# Reading a minibinder interface, edit by edit

The target was an N-acetyltransferase domain-containing protein from Thermoplasmatales, possibly a single domain of it, and the starting design was a 74-residue minibinder.

Target sequence: MSVVVKKLVEEDAEIVQEIATASWNFTYKGIYDYEYIEHWLTDHYSLEGIKKDLRKSLSEDGLLFLGAFTDSLCVGFMECKFSHGEADLLRLYVRPEKVGQGYGKALLQHAENLFVKHSIKKCILEVNLKNSRAIIFYKNFGFRITEIRDDDYLMVKDYQTF

Starting design: SPMTPEQQEVEYQIRQARRTIALLREMYRALTDADDRASILDEIYYQRANLARLKARREAGGGEPSAEDERDRR

The binder laid two helices across a helix, strands and loops of the target. Its first helix met target Leu129, Ser132, Ile145, Glu147 and Ile148, while its second met Ile136, Lys139, Asn140, Arg144 and the backbone of Ile145.

All structures and binding effects here were computed with a model, and none was measured. Each round edited the incumbent, meaning the best design so far.

## Round 1

The first edit put lysine in place of binder Glu43, a second-helix residue that packed on target Lys139, formed a salt bridge with Arg144 and hydrogen-bonded to the Ile145 backbone. Prediction placed the variant far below the incumbent. No reliable bound structure emerged, but a positive charge beside two positive target residues was probably unfavorable.

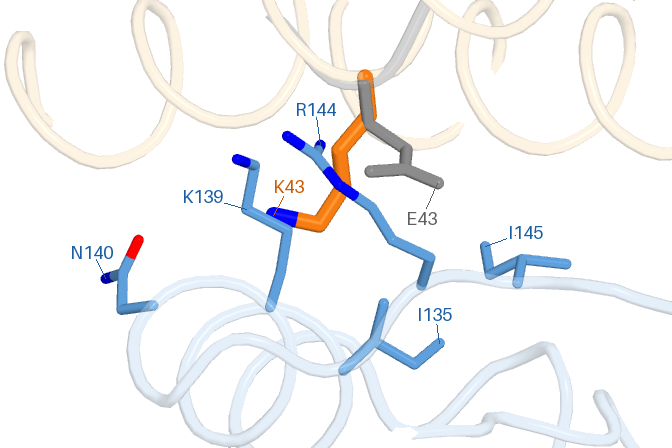
Lysine in place of Glu43, overlaid on the earlier pose near target Lys139, Arg144 and Ile145, with the old side chain gray, the new one orange and target residues blue. Here and below, any dashes link polar atoms that lie close in one sampled model; a bond that most other predictions lack is treated as absent in the text.

## Round 2

Glutamine went in place of binder Met27, which rested against target Ser132 from the first helix. The variant was predicted to perform far worse than the incumbent. Its position on the target was uncertain, though a polar amide may have suited this spot less well than a nonpolar chain.

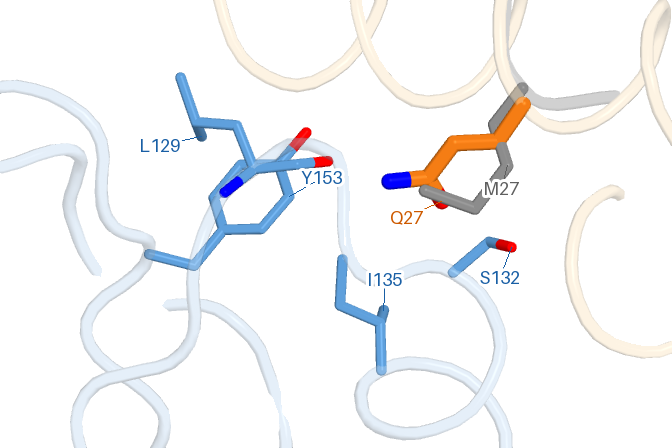
Glutamine in place of Met27, overlaid on the earlier pose near target Leu129, Ser132 and Ile135.

## Round 3

Next came tyrosine in place of binder Met27, again changing the neighbor of target Ser132. The modelled interaction suffered greatly. The binder could not be placed with confidence, and the rigid ring may have been too bulky for the space.

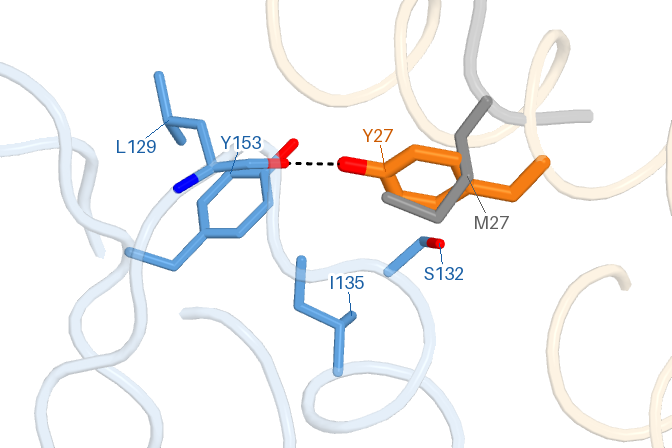
Tyrosine in place of Met27, with target Leu129, Ser132, Ile135 and Tyr153.

## Round 4

Histidine went in place of binder Tyr46, which lay against target Arg144 from the second helix. The binder ended up with much weaker predicted binding. No dependable pose resulted. Arginine often stacks on aromatic rings, and histidine's smaller, more polar ring was plausibly a poorer partner.

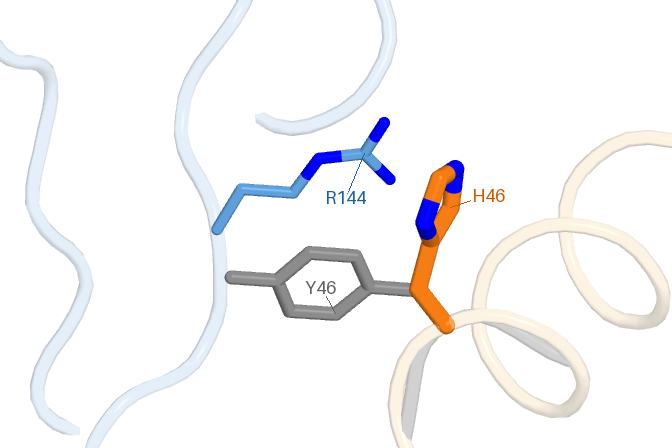
Histidine in place of Tyr46, overlaid on the earlier pose beside target Arg144.

## Round 5

This round tried glutamate in place of binder Asp35, a second-helix residue with no lasting target contact. In short, much worse binding was expected. The model found no convincing pose, and the contacts did not explain why so conservative an edit mattered.

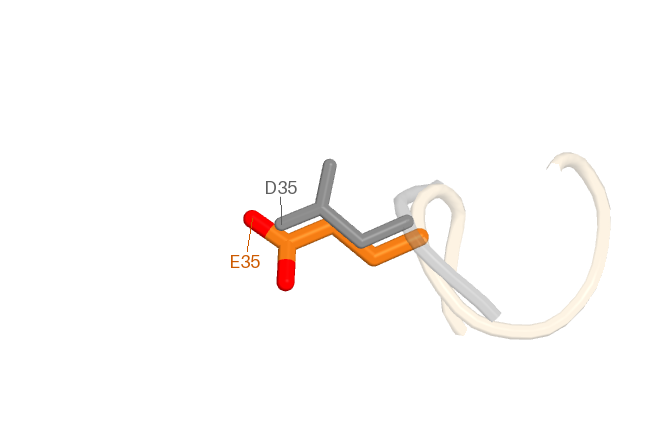
Glutamate in place of Asp35, with no target residue close enough to draw.

## Round 6

Proline went in place of binder Asp36, which touched target Ile136 from early in the second helix. The edit hurt predicted binding badly. The complex was left unresolved, but proline restricts the backbone and may have altered how this end of the helix met the target.

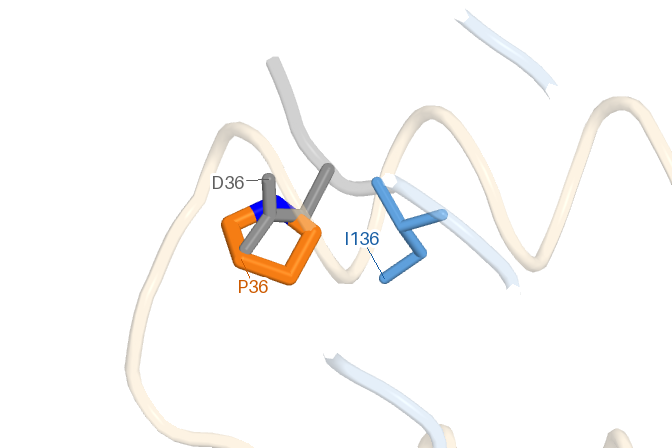
Proline in place of Asp36, beside target Ile136.

## Round 7

Isoleucine went in place of binder Gln47, whose hydrogen bond linked the second helix to the backbone of target Ile145. The calculation put this variant well below the incumbent. There was no trustworthy pose to inspect, but a hydrocarbon side chain cannot make that bond, a likely reason for the drop.

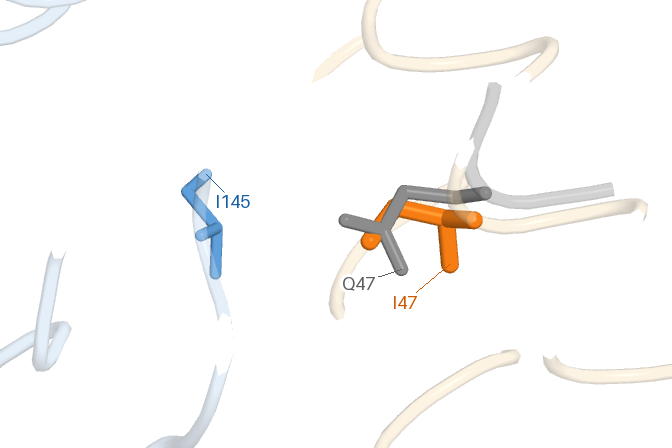
Isoleucine in place of Gln47, beside target Ile145.

## Round 8

This round put glycine in place of binder Tyr45, a second-helix residue that made no consistent contact with the target. The variant was predicted to perform far better and became the incumbent.

Gly45 made no steady contact either, but binder Leu23 now packed against target Tyr153. Glycine usually destabilizes helices, and the contacts did not readily explain so large a gain. Removing the ring perhaps let the helices settle differently.

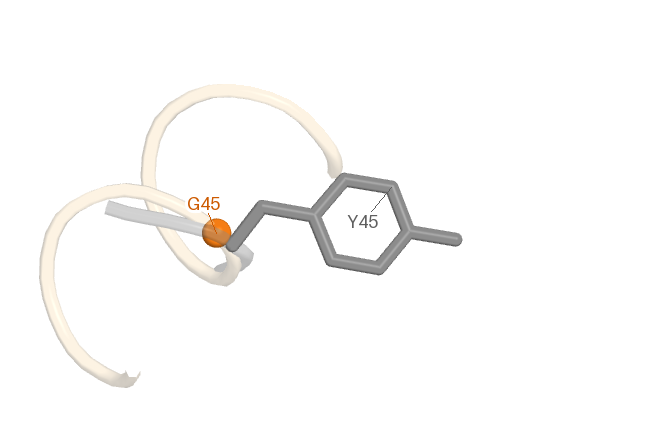
Glycine in place of Tyr45, with no target residue close enough to draw.

## Round 9

With Gly45 carried forward, glutamine went in place of binder Tyr46, the ring against target Arg144. The computed interaction suffered severely. No confident placement was found. Together with the histidine variant, this suggested that Arg144 favored a broad aromatic face over a smaller polar group.

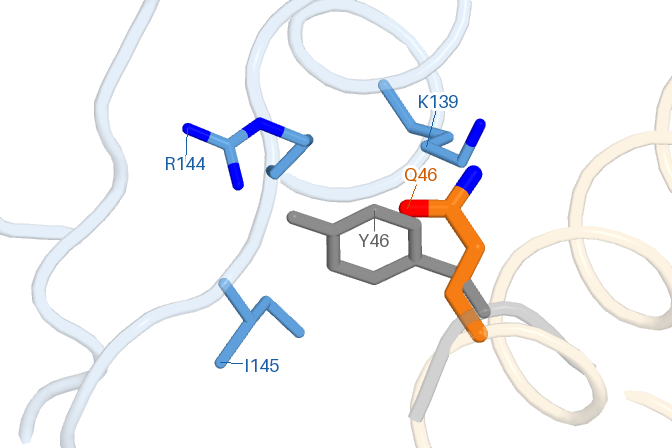
Glutamine in place of Tyr46, with target Lys139, Arg144 and Ile145.

## Round 10

Leucine went in place of binder Glu43, which in the incumbent packed against target Lys139, Arg144 and Ile145 and kept its salt bridge and backbone hydrogen bond. The binder ended up far weaker in the prediction. Its pose was uncertain. Leucine adds no positive charge, so losing the carboxylate's interactions was probably costly in itself.

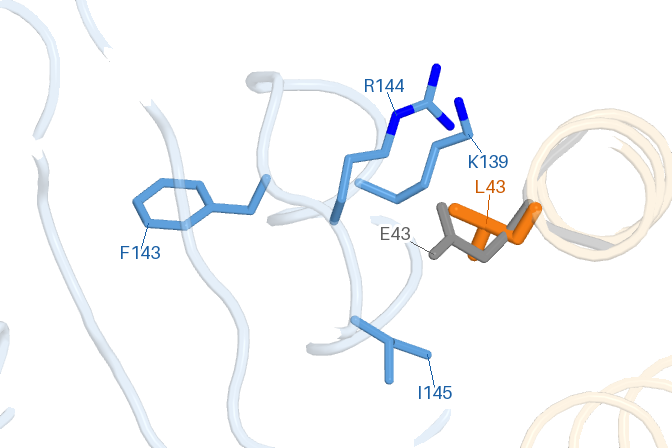
Leucine in place of Glu43, overlaid on the earlier pose near target Lys139, Arg144 and Ile145.

## Round 11

Alanine went in place of binder Ser39, which hydrogen-bonded to target Asn140 from the second helix. The short version was no real change in predicted binding, and the incumbent stayed.

Ala39 only grazed target Ile136, Lys139 and Asn140, while binder Glu43 gained a salt bridge to Lys139. Either the serine's bond contributed little or the new charge pair offset its loss.

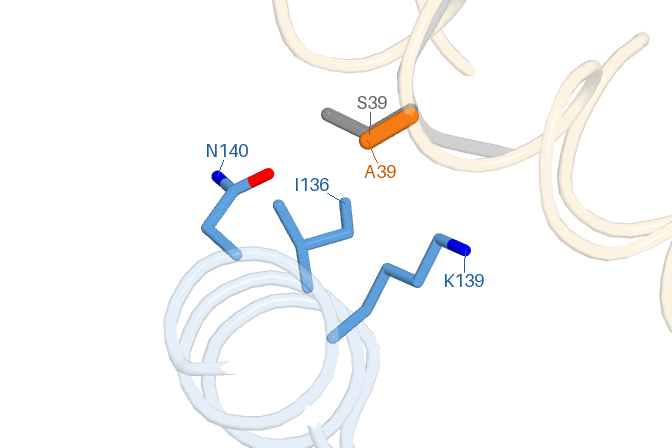
Alanine in place of Ser39, with target Ile136, Lys139 and Asn140.

## Round 12

Tyrosine went in place of binder Leu31, which leaned on target Ile136 from the loop between the helices. The edit hurt predicted binding.

Tyr31 reached target Ser132 as well as Ile136, and binder Met27 gained contacts with Ile135 and Ile136, but binder Gln16 stopped packing on target Ile148. The larger ring may have shifted the binder, tightening one end of the interface at the other's expense.

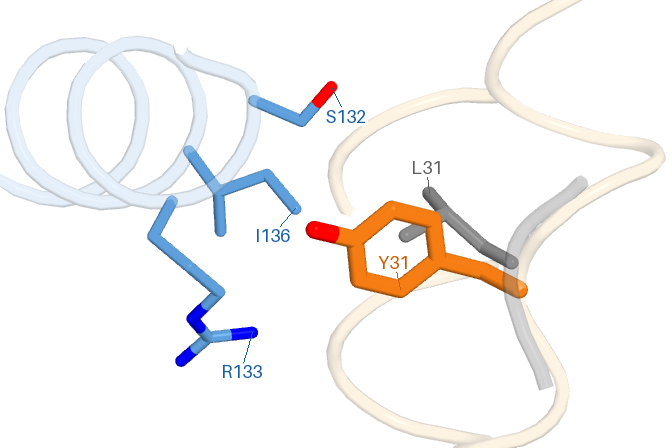
Tyrosine in place of Leu31, with target Ser132, Arg133 and Ile136.

## Round 13

Here tyrosine went in place of binder Asp36, another neighbor of target Ile136. The model placed the variant far below the incumbent.

Tyr36 still touched Ile136, and binder Glu43 gained a salt bridge to target Lys139, but binder Leu31 lost its contact with Ile136. The ring may have crowded the leucine out. Since proline also fared poorly, aspartate's small size and charge may both have mattered.

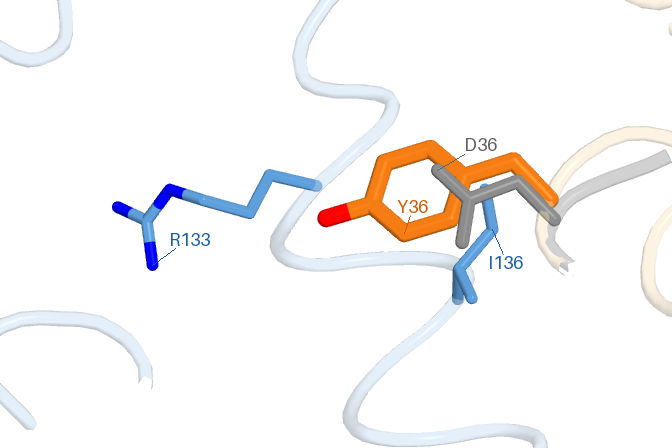
Tyrosine in place of Asp36, with target Arg133 and Ile136.

## Round 14

Leucine went in place of binder Met27, which still lay against target Ser132. The variant was predicted to perform on par with the incumbent and was not carried forward.

Leu27 only brushed Ser132, so close contact there seemed dispensable. Set beside the glutamine and tyrosine variants, it suggested that the position needed a medium-sized nonpolar side chain.

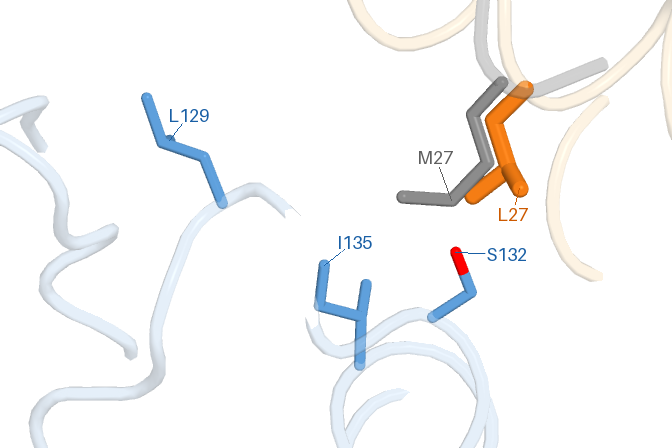
Leucine in place of Met27, with target Leu129, Ser132 and Ile135.

## Round 15

Isoleucine went in place of binder Thr20, which met target Ile145 from the first helix. The modelled interaction benefited, and this variant became the incumbent.

Ile20 kept the Ile145 contact and also reached target Glu147, Ile148 and Tyr153. Isoleucine retains threonine's branching but trades the hydroxyl for more hydrocarbon, which probably filled this largely nonpolar patch better.

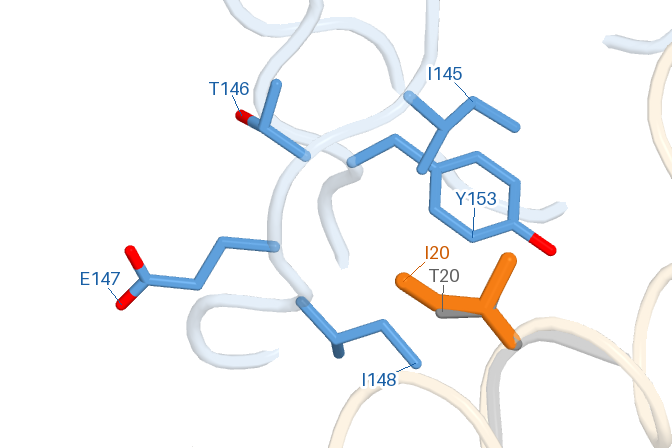
Isoleucine in place of Thr20, with target Ile145, Glu147, Ile148 and Tyr153.

## Round 16

Arginine went in place of binder Glu43, the partner of target Lys139, Arg144 and Ile145. Predicted binding ended up much worse. No reliable pose emerged. Lysine, leucine and arginine all removed the negative charge and all fared poorly, pointing to the carboxylate as the likely requirement.

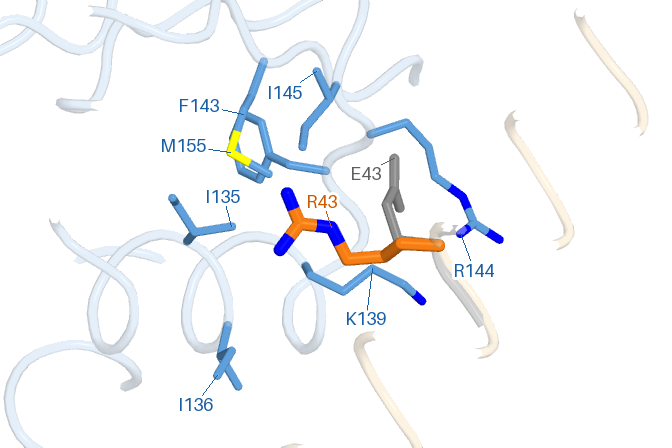
Arginine in place of Glu43, overlaid on the earlier pose near target Lys139, Arg144 and Ile145.

## The final design and what the target wants

The best design carried isoleucine in place of Thr20 and glycine in place of Tyr45. Its interface was modelled with confidence, and its predicted binding was far better than the starting design's.

Final design: SPMTPEQQEVEYQIRQARRIIALLREMYRALTDADDRASILDEIGYQRANLARLKARREAGGGEPSAEDERDRR

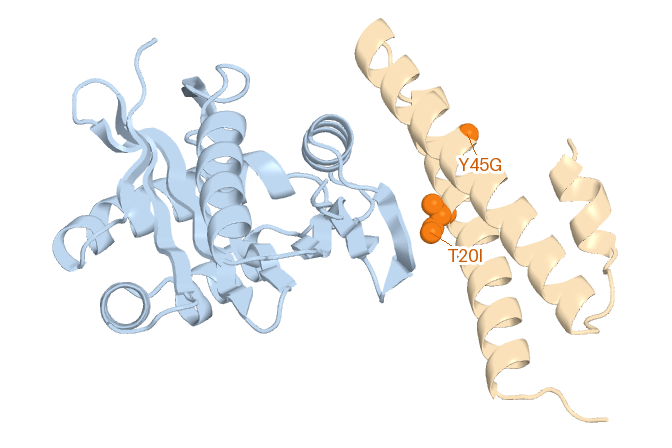
The final complex, with the target pale blue, the binder pale orange and the edited positions 20 and 45 as orange spheres.

On the binder's second helix, the predictions favored glutamate at 43 facing target Lys139 and Arg144, tyrosine at 46 against Arg144, and glutamine at 47 bonding to the Ile145 backbone. Ser39 tolerated alanine, and glycine was preferred to tyrosine at 45 for unclear reasons.

On the first helix, they favored nonpolar packing, with isoleucine at 20 against target Ile145, Ile148 and Tyr153, and methionine or leucine at 27 near Ser132. Binder Tyr12, Gln16, Arg19, Leu23, Leu24, Ile40 and Asp42 also made contacts but went untested.

The predictions argued against positive or nonpolar residues at binder position 43, smaller polar ones at 46, isoleucine at 47, glutamine at 27, and tyrosine at 27, 31 or 36. They also favored keeping aspartate at both 35 and 36, where the second helix began.